User: The target is the chemotaxis methylesterase CheB from candidate division NC10 bacterium CSP1-5, possibly just one domain of it, and the binder is a nanobody.

Target: MKKIKILLANRPRMLREVVREIIEAQPDMEVVGEVPDPVELLVAVKDTVADAVILDLEDSEEPGLASHLLAGYPNLTIVGLAPNGKTAFVRPGRREIVDPTGANILSALRQASMSPCSSEEQVKKGESP

Starting nanobody: EVQLVESGGGLVQPGGSLRLSCAASGRTFSSYVMGWYRQAPGKGRELVAGIDTSGSPFGYADSVKGRFTISRDNAKNTLYLQMNSLRPEDTAVYYCAFPQRRSGSSYYTFKQYWGQGTLVTVSS

Here is the predicted structure of the unmutated complex.
């Protein structure tokens, strides 16, 4: 299995460092860049082919950065985190993560990587000729 | 090397309008995702708005939504910021910038290239 490639775009450095440590402890995930600037992030998503972006909640709520990214990359997973840790959402689908602990954020990232199109229980690519 | 020169700043009363320009020279302007940033006295630099290579804006700061418009003219190598309904809290030095990928790192990082800035003062 390939690792889930994640870009970190939260503006507060301390929050970004906590999230980075949580992700890098996981064997199925890797942080491919830290790009808190939205202009840099737009370039980075294209260049890295990231599976997910974690950014500030405000950037995920308004029409703007998140909706611009999803228009160009509809399979991208976006997790918006509030700096106080009390609120998080996953997009597309705009689902709230209740009690966004590290474990619940990791679970949301793993669920999103199970694409409905590719996880149709294609009972396995090896089963079909 | 690429040079960025901002212009159009000045003193304006609240409710007034200004149009900032950023002239780029040297390299191909049309290949860069760009942004307008501002820095108020004693504060950090913040993104005002970004614009992609096709001229689609993104990332407007909440404090400027509906009042400011970013645009670009790739034929003239110029980036614009139209500022309407100006408020005293918009007082800042405004910069245009673009990122360029920093090579030689296993981590995806950027270096920003900035102009020298243009001062906007909004005061009664």
């Amino acid at each position: 299995m390939k690792k889930i490639k994640i870009l970190l775009a939260n503006r507060p450095r301390m929050l970004r460092e906590v999230v980075r440590e949580i992700i890098e402890a996981q064997p199925d995930m890797e942080v491919v860049g830290e790009v808190p600037d939205p202009v840099e992030l737009l370039v980075a998503v294209k260049d890295t082919v990231a599976d997910a972006v974690i950014l500030d909640l405000e950037d995920s709520e308004e029409p703007g950065l998140a909706s611009h990214l999803l228009a160009g990359y509809p399979n991208l997973t976006i997790v918006g985190l509030a700096p106080n840790g009390k609120t998080a959402f996953v997009r597309p689908g705009r689902r709230e993560i209740v009690d966004p602990t590290g474990a619940n954020i990791l679970s949301a990232l793993r669920q999103a990587s199970m694409s409905p199109c590719s996880s149709e229980e294609q009972v396995k690519k090896g089963e079909s000729p | 090397e690429v040079q960025l020169v901002e212009s159009g700043g000045g003193l304006v009363q609240p409710g007034g309008s200004l149009r900032l320009s950023c002239a780029a020279s040297g390299r191909t302007f049309s290949s860069y995702v760009m942004g307008w940033y501002r820095q108020a006295p004693g504060k950090g630099r913040e993104l005002v708005a970004g614009i992609d290579t096709s001229g689609s804006p993104f990332g407007y700061a909440d404090s400027v939504k509906g009042r400011f418009t970013i645009s670009r003219d790739n034929a003239k190598n110029t980036l614009y910021l139209q500022m309407n309904s100006l408020r005293p809290e918009d007082t800042a030095v405004y910069y245009c910038a673009f990122p360029q990928r920093r090579s030689g790192s296993s981590y995806y990082t950027f270096k920003q290239y900035w102009g020298q800035g243009t001062l906007v003062t909004v005061s009664s």

What is the site like?

Reply: It centres on a helix where the target's Pro38, Val39, Leu42 and Val43 lie among the acidic Glu40 and Asp47. The stretch from Val31 to Asp37 and a helix bearing His68 flank it. Numbering runs sequentially along each chain, without an antibody scheme. All structures and binding changes here come from a computational model rating predicted interfaces, not from measurement.

User: What does the nanobody's Gly35 to Ala do?

Reply: Gly35, in CDR1, only grazes the target's Val39. The candidate is inferior to the start by the score. The new methyl meets Val39, but the binder's Phe58 loses the target's Pro38, so even a small addition may disturb the fit.

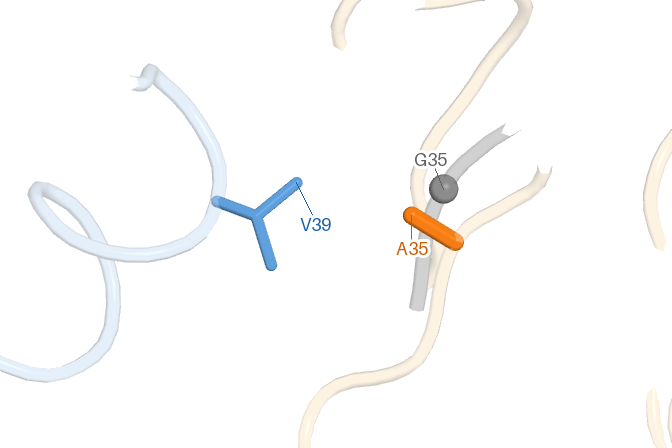
Gly35 to Ala beside Val39, with the old side chain gray, the new one orange and target residues blue. Throughout, dashed lines are the polar contacts of just the one model drawn; the discussion ignores those that don't recur across predictions.

User: And Pro99 to Gln?

Reply: Pro99, in CDR3, rests against the target's Val39 and Glu40. The predicted effect is negative. Gln reaches the same residues, so the contacts do not explain the loss.

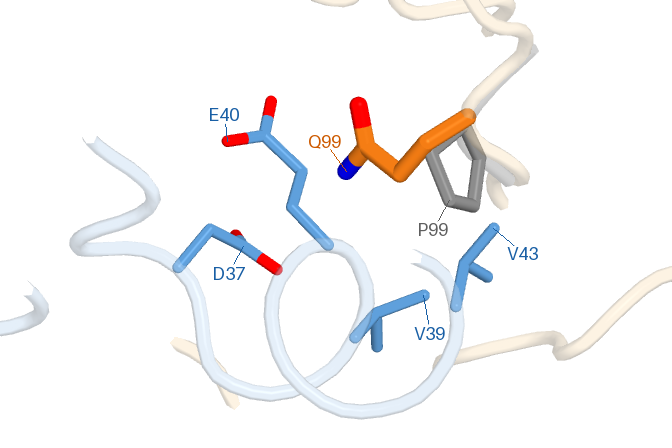
Pro99 to Gln near the target's Asp37, Val39, Glu40 and Val43.

User: How about Gly35 to Tyr, Tyr108 to Trp and Phe110 to Val together?

Reply: Gly35 is next to the target's Val39. In CDR3, Tyr108 pairs its backbone with the target's Val32, touches Ala44 and Thr48, and hydrogen-bonds to Asp47, while Phe110 covers the target's Val35, Glu40, Val43 and Ala44. By the score, this candidate is far inferior. It has no reliable placement, and no single substitution can be blamed.

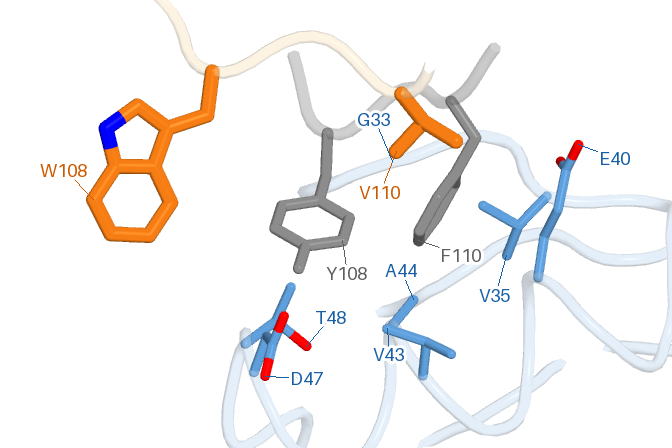
Tyr108 to Trp and Phe110 to Val, overlaid on the earlier pose near the target's Val35, Glu40, Val43 and Asp47.

User: What happens with Asp52 to Trp?

Reply: Asp52, in CDR2, touches the target's His68 and hydrogen-bonds to it. The predicted effect is strongly negative, and the binding arrangement becomes uncertain. Trading a small polar partner for a bulky ring probably costs the bond and crowds the histidine.

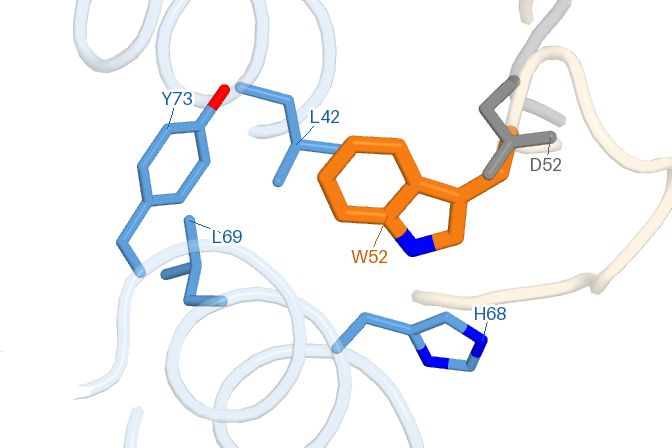
Asp52 to Trp with the target's Leu42, His68, Leu69 and Tyr73.

User: Pro99 to Ile?

Reply: This again replaces the proline lying against the target's Val39 and Glu40. The candidate is far inferior by the score, with no trustworthy pose. Since polar Gln and hydrophobic Ile both lose, the trouble may be their size.

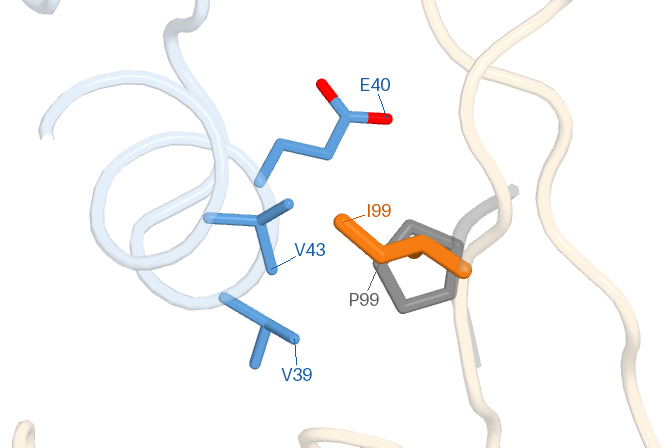
Pro99 to Ile beside the target's Val39, Glu40 and Val43.

User: What about combining Val33 to Leu, Gly35 to Leu and Tyr108 to Asn?

Reply: Val33, in CDR1, nestles against the target's Val39, Leu42 and Val43. Gly35 borders Val39, and Tyr108 spans the target's Val32, Ala44, Asp47 and Thr48. The predicted effect is large and negative, leaving no dependable complex. Crowding in CDR1 or the lost ring could be responsible, but this candidate cannot separate them.

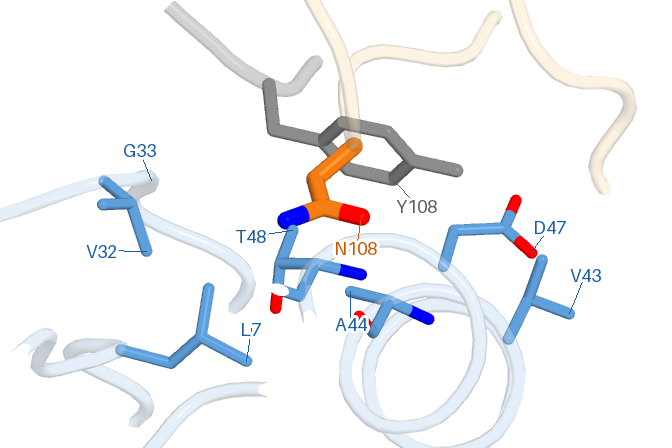
Tyr108 to Asn, superimposed on the earlier pose near the target's Val32, Ala44, Asp47 and Thr48.

User: And Tyr108 to Phe alone?

Reply: This removes the hydroxyl from the tyrosine that hydrogen-bonds to the target's Asp47. The candidate is superior by the score and becomes the running best. Phe keeps the backbone bond to Val32 and touches Asp47 and Thr48, though the Asp47 bond and Ala44 contact go. Perhaps the hydroxyl does not repay the cost of shedding its water.

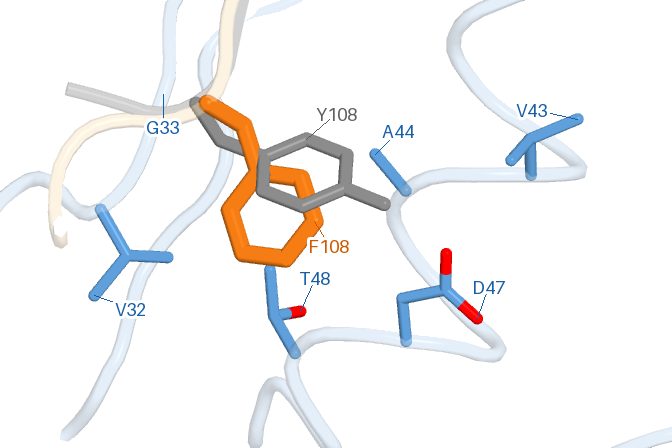
Tyr108 to Phe with the target's Val32, Ala44, Asp47 and Thr48.

User: How does Arg101 to Pro fare?

Reply: Arg101, in CDR3, has no lasting contact with the target. Against the running best, the predicted effect is sharply negative, and the model cannot place the binder with confidence. Proline restricts the backbone, possibly in a way this version of the loop cannot accommodate.

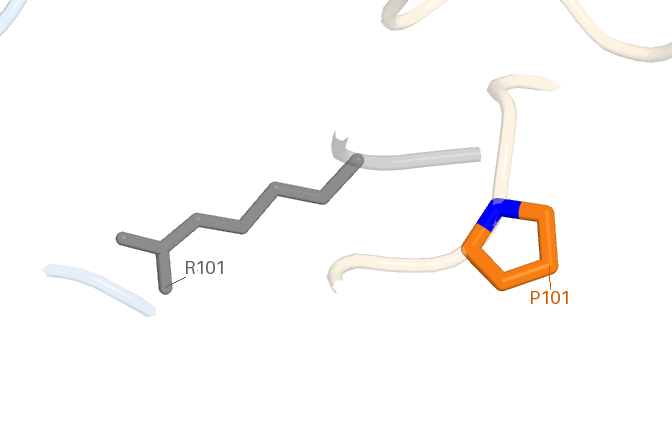
Arg101 to Pro laid onto the earlier pose, with no target residue close enough to draw.

User: Gly59 to Gln?

Reply: Gly59, in CDR2, also lacks a regular partner on the target. The score rates this candidate far inferior, and its pose is unresolved. No lost contact accounts for that, though glycine may provide room or backbone freedom beside the binder's Phe58.

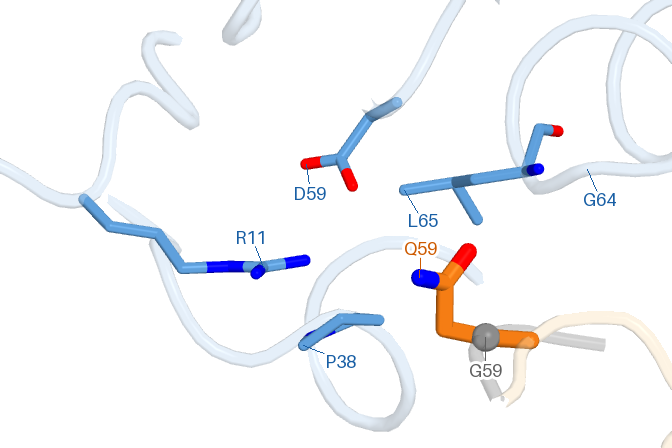
Gly59 to Gln, overlaid on the earlier pose near the target's Arg11, Pro38 and Leu65.

User: What does Tyr107 to Phe change?

Reply: In the running best, this CDR3 tyrosine hydrogen-bonds to the target's Arg20 and Glu34 and lies along Val31, Val32 and Gly33. The predicted effect is about neutral, so the substitution is not adopted. Phe touches all these residues without the hydrogen bonds, suggesting the hydroxyl adds little.

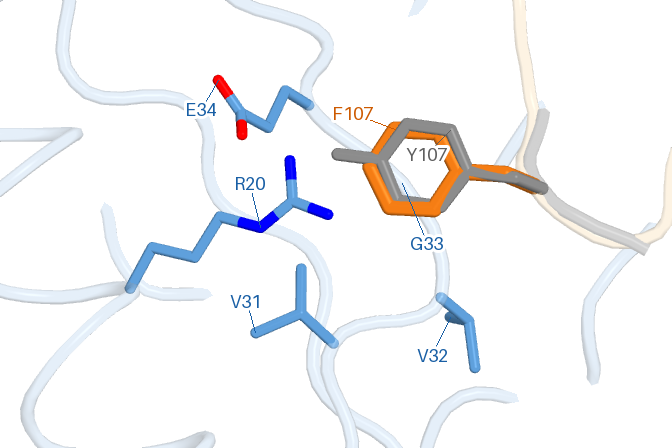
Tyr107 to Phe with the target's Arg20 and Val31 through Glu34.

User: Suppose Pro99 to Ala, Tyr107 to Phe and Gln112 to Lys come together?

Reply: Pro99 meets the target's Val39 and Glu40, Tyr107 bonds to Arg20 and Glu34, and Gln112, in CDR3, hydrogen-bonds to Glu40. The combination is superior by the score, and all three enter the running best.

Lys112 forms salt bridges with the target's Asp37 and Glu40. Ala99 only brushes the helix, Phe107 keeps Val32 and Gly33, and the binder's Leu47 loses Val39. Charge pairing is a plausible source of the gain, but neither Lys112 nor Ala99 is tested alone.

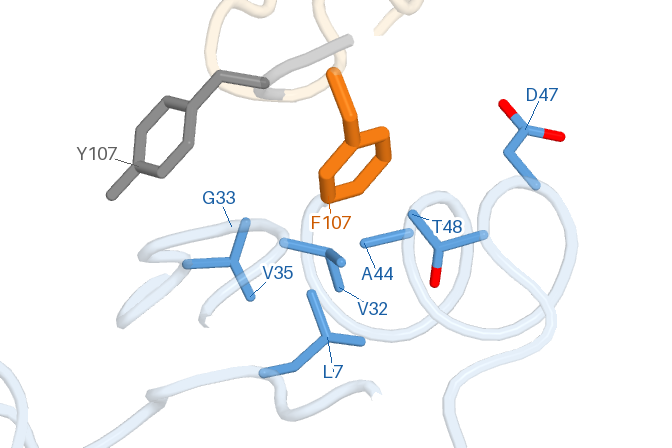
Tyr107 to Phe near the target's Val32, Gly33, Val35 and Ala44.

User: What of Phe58 to Val?

Reply: Phe58, in CDR2, stretches across the target's Pro38, Val39, Leu42 and His68. The predicted effect is heavily negative. Val reaches only Leu42, while the binder's Asp52 loses His68 and its Phe110 loses Ala44. The ring seems to fill this patch and steady the surrounding contacts.

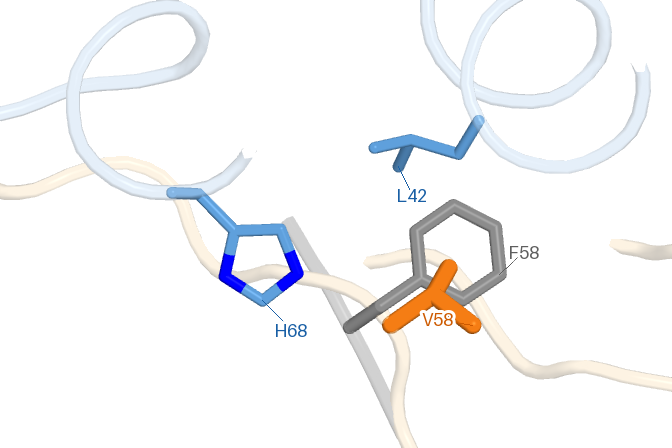
Phe58 to Val beside the target's Leu42 and His68, with the old binder laid onto the new pose.

User: Phe108 to Leu?

Reply: In the current model, Phe108 only skims the target's Val32, Gly33 and Glu34. The candidate is about level by the score, so Phe stays. Leu makes the backbone bond to Val32 and touches Ala44 and Thr48, which suggests a nonpolar side chain can serve here without being aromatic.

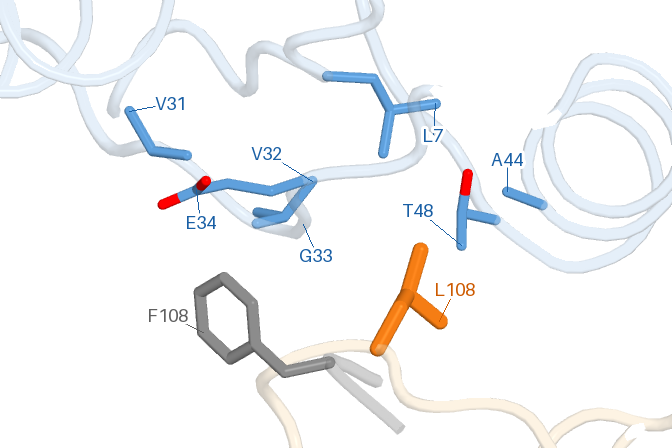
Phe108 to Leu with the target's Val32, Gly33, Ala44 and Thr48.

User: And Val33 to Gly?

Reply: The binder's Val33 sits against the target's Val39, Leu42 and Val43. Removing its side chain has a large negative predicted effect, and no convincing pose emerges. Glycine probably leaves a gap over this hydrophobic patch and may loosen CDR1.

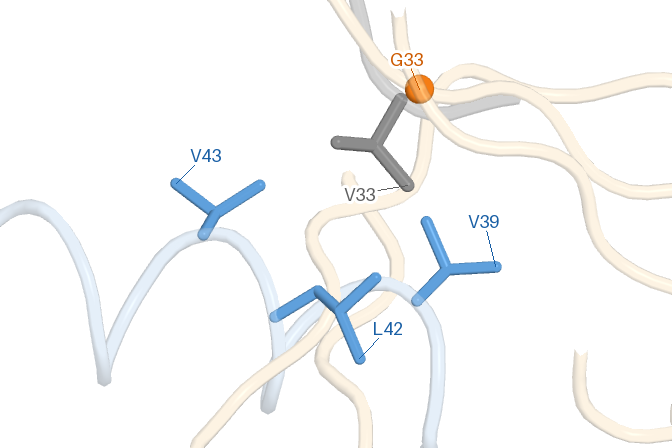
Val33 to Gly, superimposed on the earlier pose by the target's Val39, Leu42 and Val43.

User: How does Phe58 to Tyr compare?

Reply: It adds a hydroxyl to the ring covering the target's Pro38, Val39, Leu42 and His68. By the score, the result is inferior. Tyr hydrogen-bonds to the Pro38 backbone and reaches Leu65, but gives up Val39. The new bond may draw the ring away from a better hydrophobic fit.

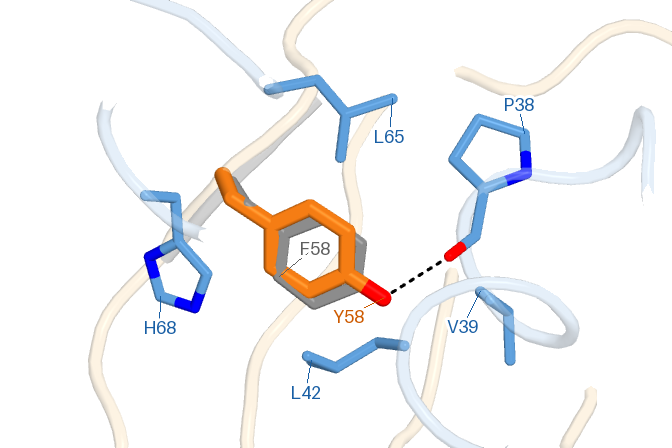
Phe58 to Tyr with the target's Pro38, Val39, Leu42, Leu65 and His68.

User: What about Arg101 to Pro in the present running best?

Reply: Here Arg101 makes glancing contact with the target's Asp47. The predicted effect is positive, and the candidate becomes the running best. Pro101 settles against Val43 and Asp47. The binder's Phe108 gains the target's Val35 and Val43, while Phe110 releases both, along with Ala44.

The same substitution scores far worse before Ala99, Phe107 and Lys112 arrive, so its value depends on context. Possibly removing the proline at 99 lets the loop accept one at 101.

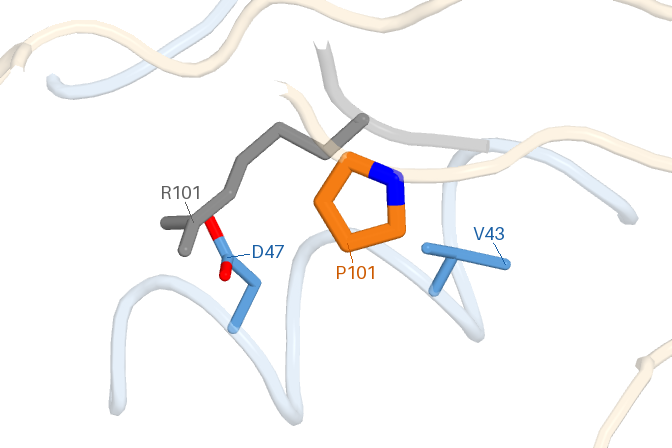
Arg101 to Pro beside the target's Val43 and Asp47.

User: And Pro101 to Lys?

Reply: Pro101 leans on the target's Val43 and Asp47. Lys is inferior by the score. It forms a salt bridge with Asp47 but loses Val43, and the binder's Phe110 regains its earlier contacts as Phe108 leaves the target's Val35. The proline's loop shape appears to be worth more than this charge pair.

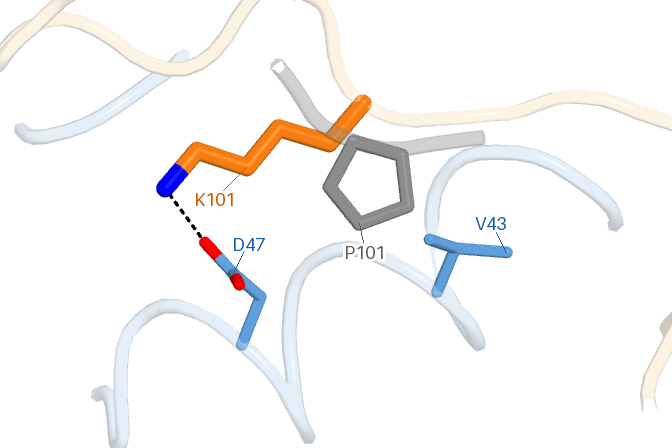
Pro101 to Lys with the target's Val43 and Asp47.

User: What does Pro57 to Lys do?

Reply: Pro57, in CDR2, is only just in contact with the target's His68. The predicted effect is strongly negative. Lys finds no stable partner and the nanobody shifts, so its Val33 and Phe108 lose the target's Val43, and Pro101 loses Asp47. This proline probably matters by shaping CDR2.

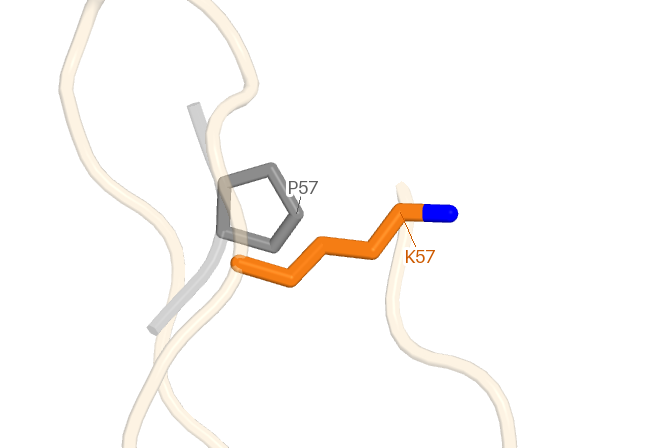
Pro57 to Lys, with no target residue near enough to be shown.

User: Which design comes out best overall, and what does this target want?

Reply: The best carries Pro99 to Ala, Arg101 to Pro, Tyr107 to Phe, Tyr108 to Phe and Gln112 to Lys. It is far superior to the start by the score, with a confidently predicted interface.

Final nanobody: EVQLVESGGGLVQPGGSLRLSCAASGRTFSSYVMGWYRQAPGKGRELVAGIDTSGSPFGYADSVKGRFTISRDNAKNTLYLQMNSLRPEDTAVYYCAFAQPRSGSSFFTFKKYWGQGTLVTVSS

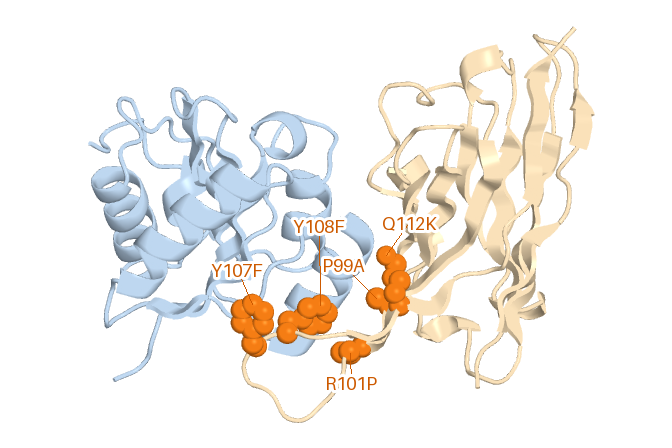
The whole final complex, with the target pale blue, the binder pale orange and the side chains that differ from the start as orange spheres.

The predictions favor hydrophobic cover for the target's Pro38, Val39, Leu42 and Val43, supplied by the binder's Val33 and Phe58, with a small polar Asp52 facing His68. In CDR3 they favor a ring at 107 along the target's Val31 to Gly33, and a nonpolar residue at 108 whose backbone pairs with Val32. Pro101 suits the target's Val43 and Asp47, but only in the loop that already has Ala99, Phe107 and Lys112. That lysine complements the acidic Asp37 and Glu40, and the binder's framework Tyr37 also bonds to Asp37.

The predictions argue against enlarging the binder's Gly35, Asp52 or position 99, shrinking Val33 or Phe58, and replacing Pro57 or Gly59, which seem to support the fit despite little direct contact. They also disfavor polar bonds gained at the expense of hydrophobic contact, as with Tyr58 and Lys101.